Mutating a nanobody against a Thermotogae P-II protein

The target is a putative nitrogen regulatory protein P-II from Thermotogae, possibly a single domain of it: MSDVCAIIAIVERGRAEEIVKAARAAGARGATVSFGRGTSDNEIKKFLHINVESSKEIILILTKRSDLDGIFQAVVDSGKLEEEGKGIAFVLDVPKMVGRL

The starting binder is a nanobody of 115 residues: QVQLVESGGGLVQAGGSLRLSCAASGFTISSKAMYWYRQAPGKEREWVAAISKDGSRTEYADSVKGRFTISRDNAKNTVYLQMNSLKPEDTAVYYCYVYNGDSYWGQGTQVTVSA

Modelled complex:
Amino acid sequence: MSDVCAIIAIVERGRAEEIVKAARAAGARGATVSFGRGTSDNEIKKFLHINVESSKEIILILTKRSDLDGIFQAVVDSGKLEEEGKGIAFVLDVPKMVGRL
Amino acid sequence: QVQLVESGGGLVQAGGSLRLSCAASGFTISSKAMYWYRQAPGKEREWVAAISKDGSRTEYADSVKGRFTISRDNAKNTVYLQMNSLKPEDTAVYYCYVYNGDSYWGQGTQVTVSA
């Protein structure tokens, strides 16, 4: 079994830098941040025949399982992700990988 | 039992300084990242500063960078927040935080900065 996990956080634009700083203090060696578009209001989309999109930032952090809980909690707390509308974070196992953390 | 106790808060005029302390008991901070958060009246709690377990990495929210300094003294099991050039918007309850198998928060110390 791989001892590596991936943390994915999807947050509002402008939030990723602060979250990554908190995660790095908890032991994250680095993070990849990309931009995405969220689509959430299907009823407005149907009514107006348009896409309603919002800018998101997607944070990817690879970490060893032994560091996972501390780093994940740093992401959750700094991102206020337990609050409605602030974003979402989740963890994936990484059964195979090439490269070094 | 794990406990965090903040101290050093008080009333200070804008431009002044305060030093907060967070004394930890029930665990050794030397193996843990330590954090300061704050919550102003009517506002959401926000992250302020973090320090890695060996002190080699410190990180700050943009709103305090250059004015606040987090430090640790592992021998005293204590974390500090030096707050300089204080502004009224720094008025808040300041909390020390650690993850040690679970999340632990201190009771908080009030900082009030008058204009």

The site on the target spans two helical stretches. In one, the small Ala22, Ala25 and Ala26 lie beside the charged Glu17, Glu18, Lys21 and Arg24. The other includes Asp69, Gly70, Gln73, Asp77 and Ser78, and is followed by a loop bearing Lys80, Glu83 and Lys86. The nanobody meets this surface with its framework as well as its three CDR loops. Residues are numbered sequentially along each chain, not by an antibody scheme.

All structures and changes in binding described here are computed, and none is measured. Each step mutates the parent, meaning the best design so far, and is compared with it.

The first step puts glutamine in place of the binder's Ala50, in CDR2, and threonine in place of Ser103, in CDR3. The variant scores far below the parent and has no reliable bound pose. The original residues only graze the target, at Ala25 and Gln73 respectively. Either larger side chain might crowd the interface, but this pair cannot show which.

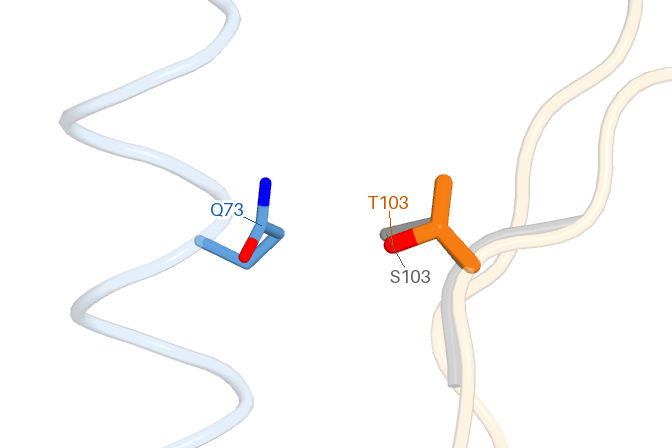
Threonine in place of Ser103 near Gln73, laid onto the parent's pose, with the old side chain gray, the new one orange and target residues blue. Only one of the repeated predictions is pictured each time, with dashes for its possible hydrogen bonds; the text goes by what most predictions agree on, which may be fewer bonds.

Next come phenylalanine in place of Tyr35, in CDR1, and arginine in place of Tyr97, in CDR3. Predicted affinity falls sharply, and the binder cannot be placed with confidence. In the parent, Tyr35 rests on the target's Ala22 and hydrogen-bonds to its backbone, while Tyr97 does both with Asp77. Phenylalanine lacks the hydroxyl, and arginine, though it could pair with aspartate, lacks the ring. Either loss may matter.

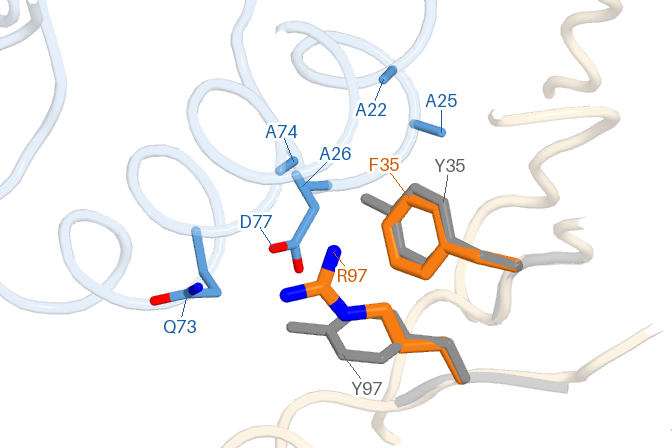
Phenylalanine in place of Tyr35 and arginine in place of Tyr97, laid onto the parent's pose, with the target's Ala22, Ala25 and Asp77.

Glutamate in place of Tyr99, in CDR3, scores far below the parent. The tyrosine lies against the target's Asp69, Gly70 and Gln73, where glycine's lack of a side chain leaves room for a flat ring. Glutamate removes that ring and would bring negative charge toward Asp69, which may be why no convincing complex emerges.

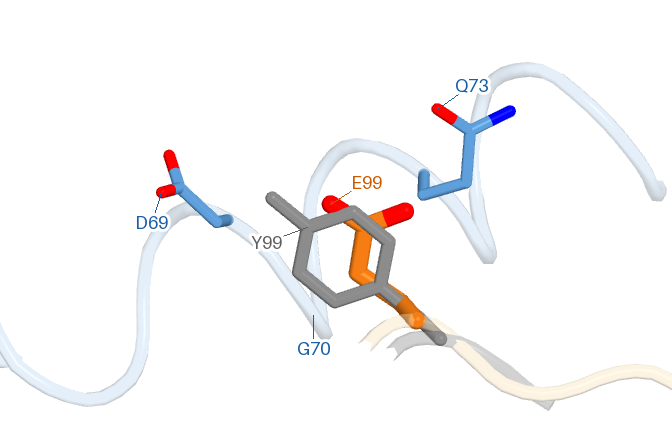
Glutamate in place of Tyr99, with the target's Asp69, Gly70 and Gln73.

With arginine in place of Tyr99, predicted affinity drops steeply and the pose is again uncertain. A positive charge might be expected to suit the target's Asp69, yet both charges fare badly. The shape of the side chain seems to count for more.

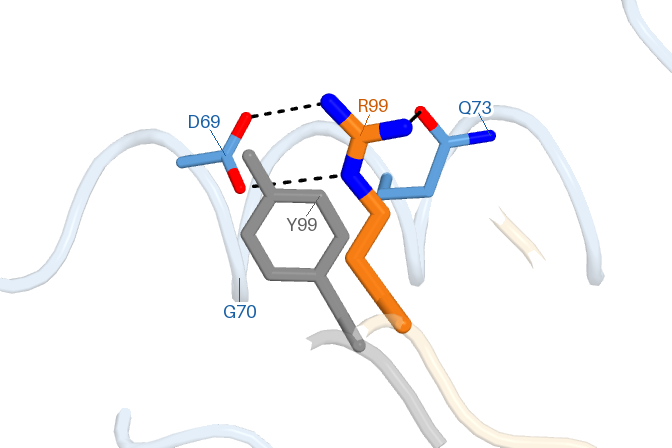
Arginine in place of Tyr99, beside the target's Asp69, Gly70 and Gln73.

Phenylalanine in place of Tyr99 scores below the parent, though less severely. The ring still covers the target's Asp69, Gly70 and Gln73. Elsewhere, the binder's Tyr37 shifts its packing from Asp77 to Ser78, and its Arg45 gains packing and a backbone hydrogen bond with Lys80. The ring appears sufficient to hold the pose, but the contacts do not reveal what the hydroxyl adds.

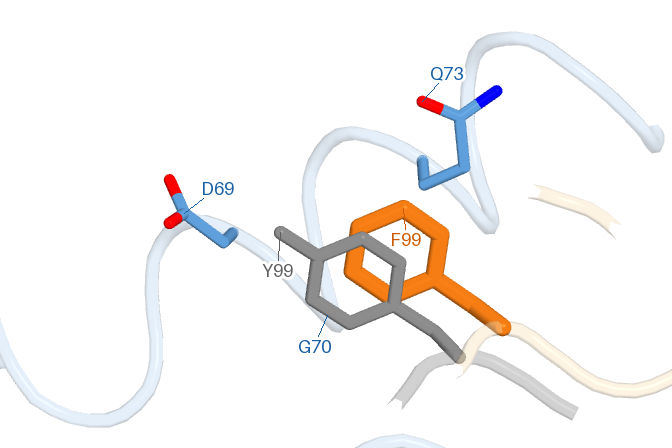
Phenylalanine in place of Tyr99, with Asp69, Gly70 and Gln73 of the target.

Threonine in place of Ala33, in CDR1, is then combined with phenylalanine in place of Tyr99. The fall in predicted affinity is large, and no dependable pose remains. Since phenylalanine alone keeps the pose, threonine probably adds to the damage. Ala33 just reaches the target's Ala25 and Ala26, and a branched side chain may not fit there.

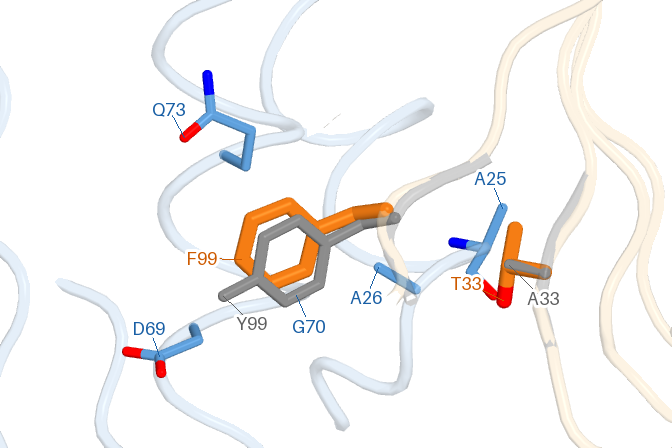
Threonine in place of Ala33 and phenylalanine in place of Tyr99, laid onto the parent's pose, with the target's Ala25, Ala26, Asp69, Gly70 and Gln73.

Glutamine in place of Tyr99 scores far below the parent, leaving the binder's position in doubt. Glutamine is neutral, so unwanted charge cannot be the whole story at this position. The likelier common cause is the loss of a broad ring over the target's Gly70 and its neighbors.

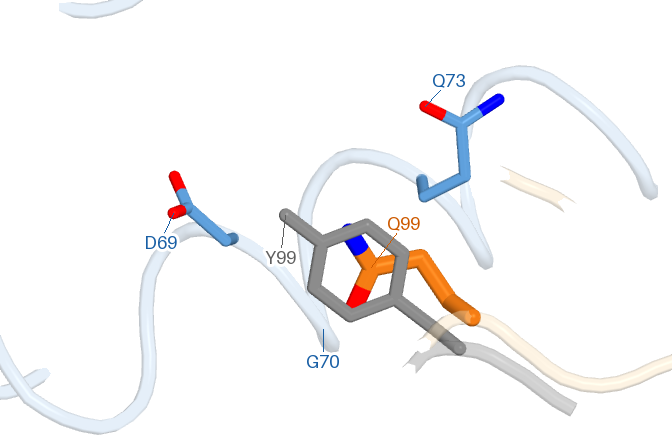
Glutamine in place of Tyr99, near the target's Asp69, Gly70 and Gln73.

With glycine in place of Ala50, predicted affinity rises. Position 50 still only brushes the target's Ala25, and the gains appear around it. The binder's Tyr35 now packs against Ala25, its Tyr37 against Ser78, and its Arg45 makes a backbone hydrogen bond with Lys80. Removing a methyl group may let the surfaces settle closer, which would also fit the poor result of the pair containing glutamine here. This variant becomes the parent.

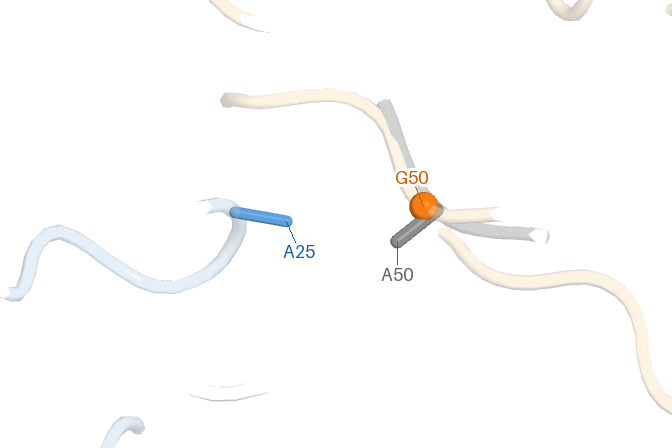
Glycine in place of Ala50, opposite the target's Ala25.

Aspartate in place of Glu59, in CDR2, scores far below the new parent. There, Glu59 lies along the target's Lys21 and Arg24 and forms a salt bridge with Arg24. Aspartate keeps only the packing on Lys21. It has the same charge but is one carbon shorter, so it apparently cannot reach the arginine.

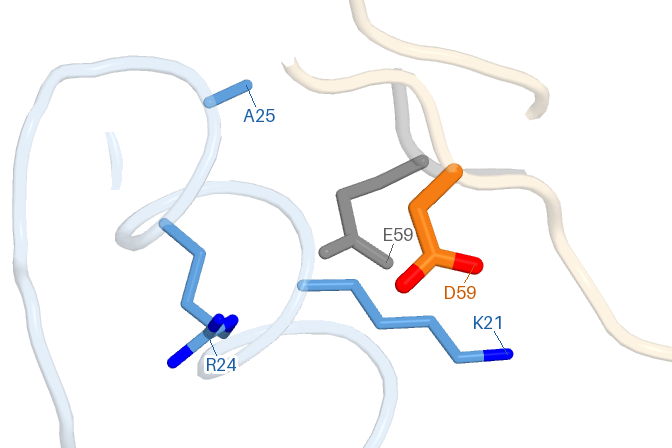
Aspartate in place of Glu59, with the target's Lys21, Arg24 and Ala25.

Histidine in place of Tyr35 scores above the parent. The tyrosine hydrogen-bonds to the backbone of the target's Ala22 and Ala26 and packs on Ala22 and Ala25, whereas histidine retains just the packing on Ala22. Meanwhile the binder's Glu59 gains contact with Ala25 and its Trp105 with Asp77. Its Trp47 leaves Ser78, and its Lys65 is no longer close to the like-charged Lys21. The smaller ring may allow a better overall fit, though the contacts give no clear explanation. His35 is carried forward with Gly50.

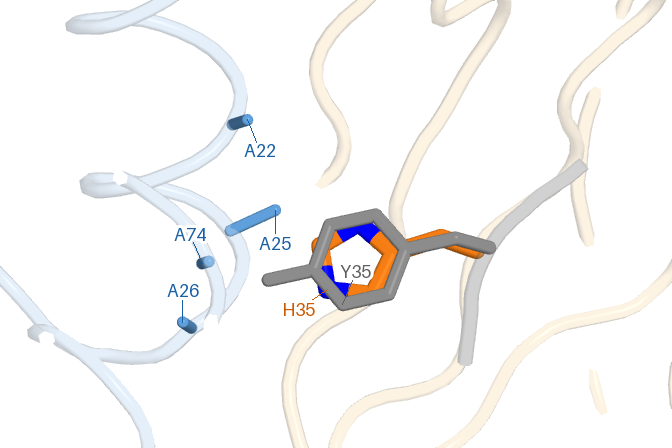
Histidine in place of Tyr35, with the target's Ala22, Ala25, Ala26 and Ala74.

The next step pairs aspartate in place of Glu59 with asparagine in place of Ser103. Predicted affinity falls a long way, and no trustworthy pose is found. In this parent, Ser103 hydrogen-bonds to the target's Asp77, so both that bond and Glu59's salt bridge to Arg24 are at stake. Aspartate is already costly alone, so little can be concluded about asparagine.

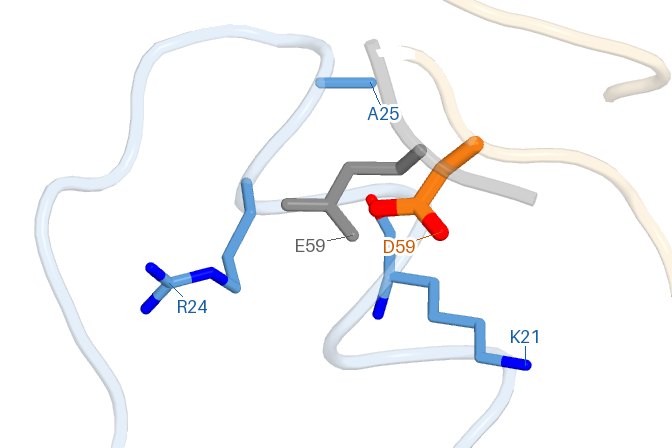
Aspartate in place of Glu59, near the target's Lys21, Arg24 and Ala25.

Tyrosine in place of Ala33, together with glutamine in place of Ser103, scores far below the parent. The complex cannot be modelled with confidence. A large ring may collide with the target's Ala25 and Ala26, and glutamine may be too long to reproduce the serine's bond to Asp77. The two effects cannot be separated.

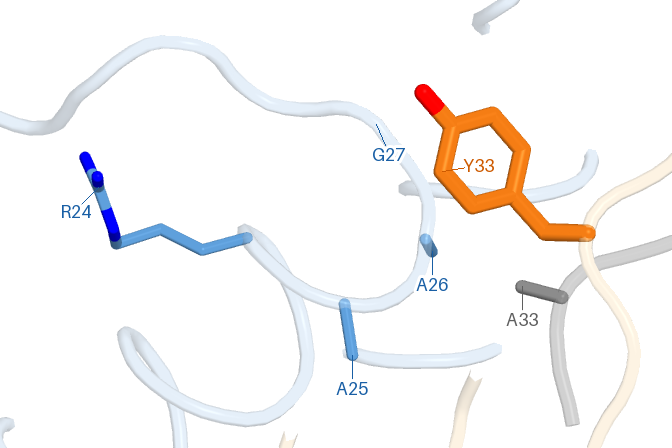
Tyrosine in place of Ala33, with the target's Arg24, Ala25, Ala26 and Gly27.

Isoleucine in place of Arg57, in CDR2, leaves predicted affinity about level. The arginine packs against the target's Arg24 and hydrogen-bonds to the backbone of Arg24 and Ala28, but also sets two positive charges close together. Isoleucine barely reaches Arg24 and Ala25, so lost bonds and relieved repulsion may cancel. The binder's Trp47 regains Ser78 as its Glu59 loses Ala25. The parent is kept.

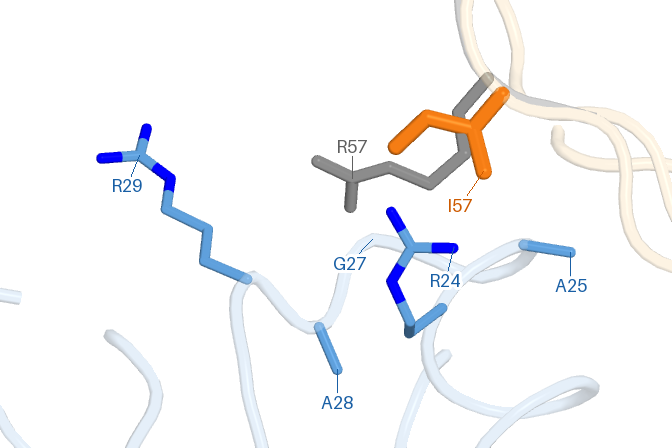
Isoleucine in place of Arg57, with the target's Arg24, Ala25 and Ala28.

With glutamine in place of Arg57, the variant scores about the same as the parent, which again stays. Glutamine still leans on the target's Arg24, without the backbone bonds or the like charge. With charged, neutral polar and hydrophobic residues faring alike, this position seems tolerant.

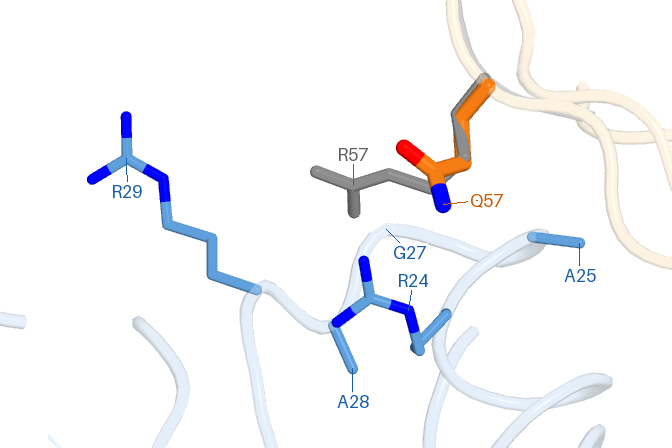
Glutamine in place of Arg57, beside the target's Arg24, Ala25 and Ala28.

Lysine in place of Glu59 brings a steep fall in predicted affinity and no credible pose. The reversed charge cannot make the salt bridge and would face the target's positive Lys21 and Arg24. Taken with the aspartate result, this suggests that the position needs both negative charge and length.

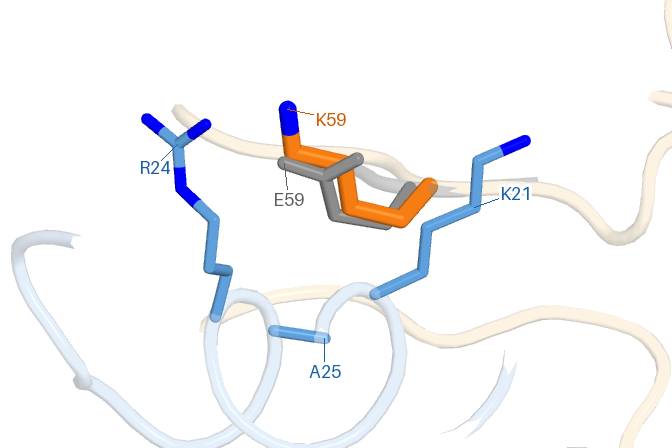
Lysine in place of Glu59, with Lys21, Arg24 and Ala25 of the target.

Lysine in place of Tyr99 scores far below the parent, with no well-defined complex. As with arginine, any attraction to the target's Asp69 seems unable to make up for the ring's packing on Asp69, Gly70 and Gln73.

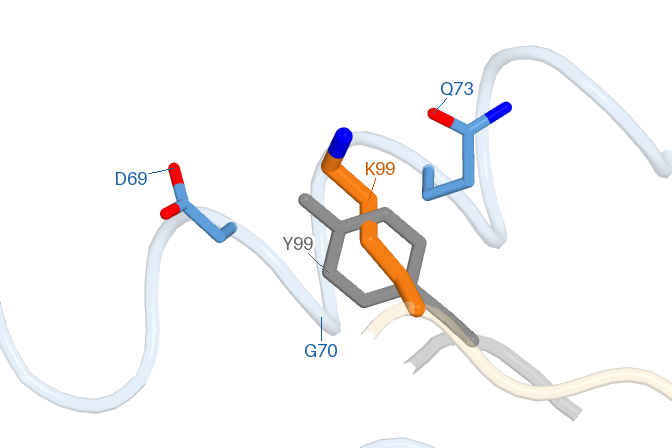
Lysine in place of Tyr99, with the target's Asp69, Gly70 and Gln73.

Leucine in place of Arg57 comes with phenylalanine in place of Tyr97, and predicted affinity falls heavily. Leucine still packs on the target's Arg24 but loses the backbone bonds. Phenylalanine stays against Asp77 without hydrogen-bonding to it, and the binder's Ser103 loses its own bond to Asp77, while its Ala33 gains packing on Ala26. Because position 57 tolerates other replacements, the missing hydroxyl at 97 is the likelier cause, although it is not tested alone.

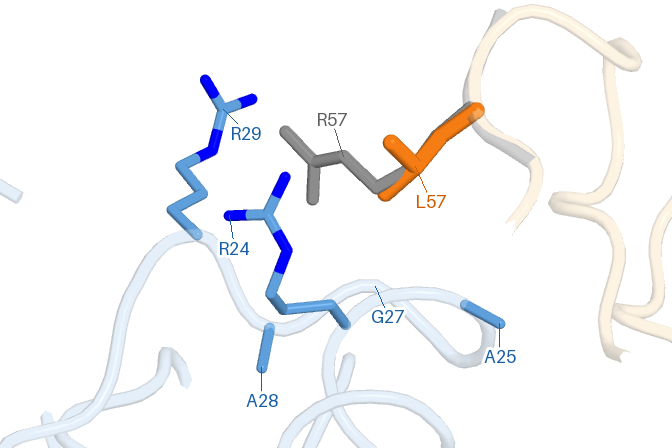
Leucine in place of Arg57, near the target's Arg24, Ala25 and Ala28.

Leucine in place of Ile51, in CDR2, and threonine in place of Ser103 together score above the parent. Position 51 only skims the target's Ala25, before and after. Threonine keeps the hydrogen bond to Asp77 and adds one to Gln73, perhaps because its methyl group helps orient the hydroxyl. The binder's His35 gains packing on Ala25, while its Trp105 leaves Asp77. Neither mutation can be credited alone, and both enter the parent. Threonine's presence here also points to glutamine at 50 as the more probable problem in the first step.

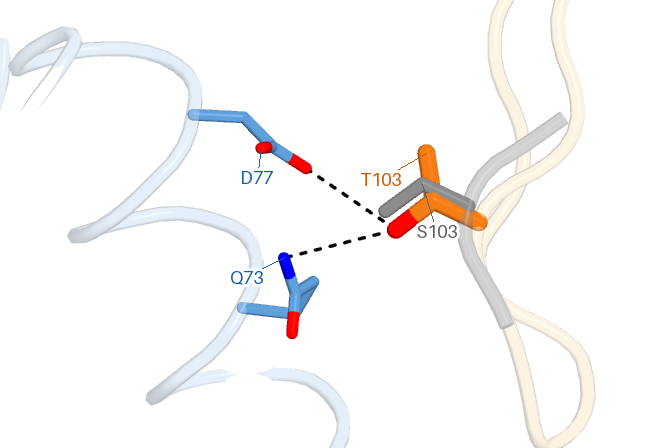
Threonine in place of Ser103, with the target's Gln73 and Asp77.

On this parent, lysine in place of Tyr99 sends predicted affinity far down. A pose is obtained, but lysine packs only on the target's Gln73, leaving Asp69 and Gly70. The binder's Thr103 also loses its bond to Asp77, and its Arg57 the bond to the Ala28 backbone. The tyrosine therefore seems to steady contacts beyond its own.

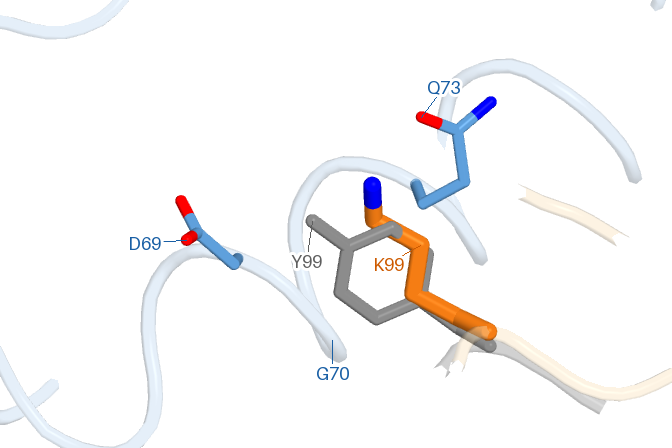
Lysine in place of Tyr99, alongside Asp69, Gly70 and Gln73 of the target.

The best design overall carries histidine in place of Tyr35, glycine in place of Ala50, leucine in place of Ile51 and threonine in place of Ser103. It scores far above the starting nanobody, and its interface is predicted with confidence.

Its sequence is: QVQLVESGGGLVQAGGSLRLSCAASGFTISSKAMHWYRQAPGKEREWVAGLSKDGSRTEYADSVKGRFTISRDNAKNTVYLQMNSLKPEDTAVYYCYVYNGDTYWGQGTQVTVSA

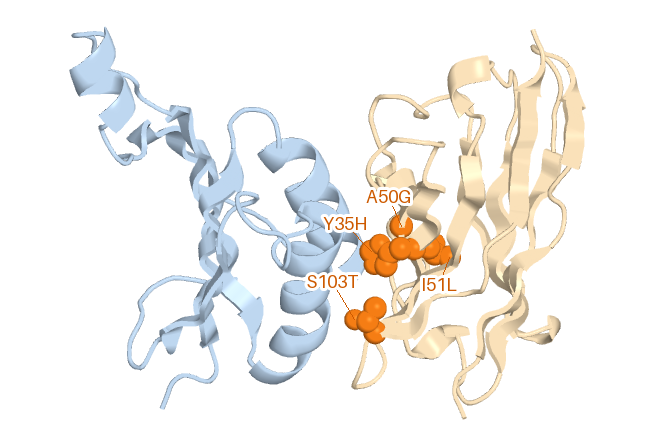
The whole final complex, with the target pale blue, the binder pale orange and the side chains that differ from the start as orange spheres.

Against the target's helix from Asp69 to Ser78, the predictions favor rings and hydroxyls. The binder's Tyr99 covers Asp69, Gly70 and Gln73, and outscores every replacement tried. Its Tyr97 and Thr103 hydrogen-bond to Asp77, with Thr103 also reaching Gln73, though the evidence for both comes from paired mutations.

Against the target's alanine-rich patch, the predictions favor compact binder residues: histidine at 35, glycine at 50 and probably alanine at 33. Beside the target's Lys21 and Arg24 they favor glutamate at 59, while position 57 accepts varied side chains. The binder's Tyr37, Glu44, Arg45, Trp47, Tyr60 and Asp62 complete the modelled interface, including salt bridges from Glu44 to the target's Lys80 and Lys86 and from Asp62 to its Lys21, but none is tested by mutation.

The changes to avoid, according to the predictions, are replacing the tyrosine at 99, shortening or reversing the charge of the side chain at 59 and, less certainly, removing the hydroxyl at 97 or adding bulk at 33 or 50.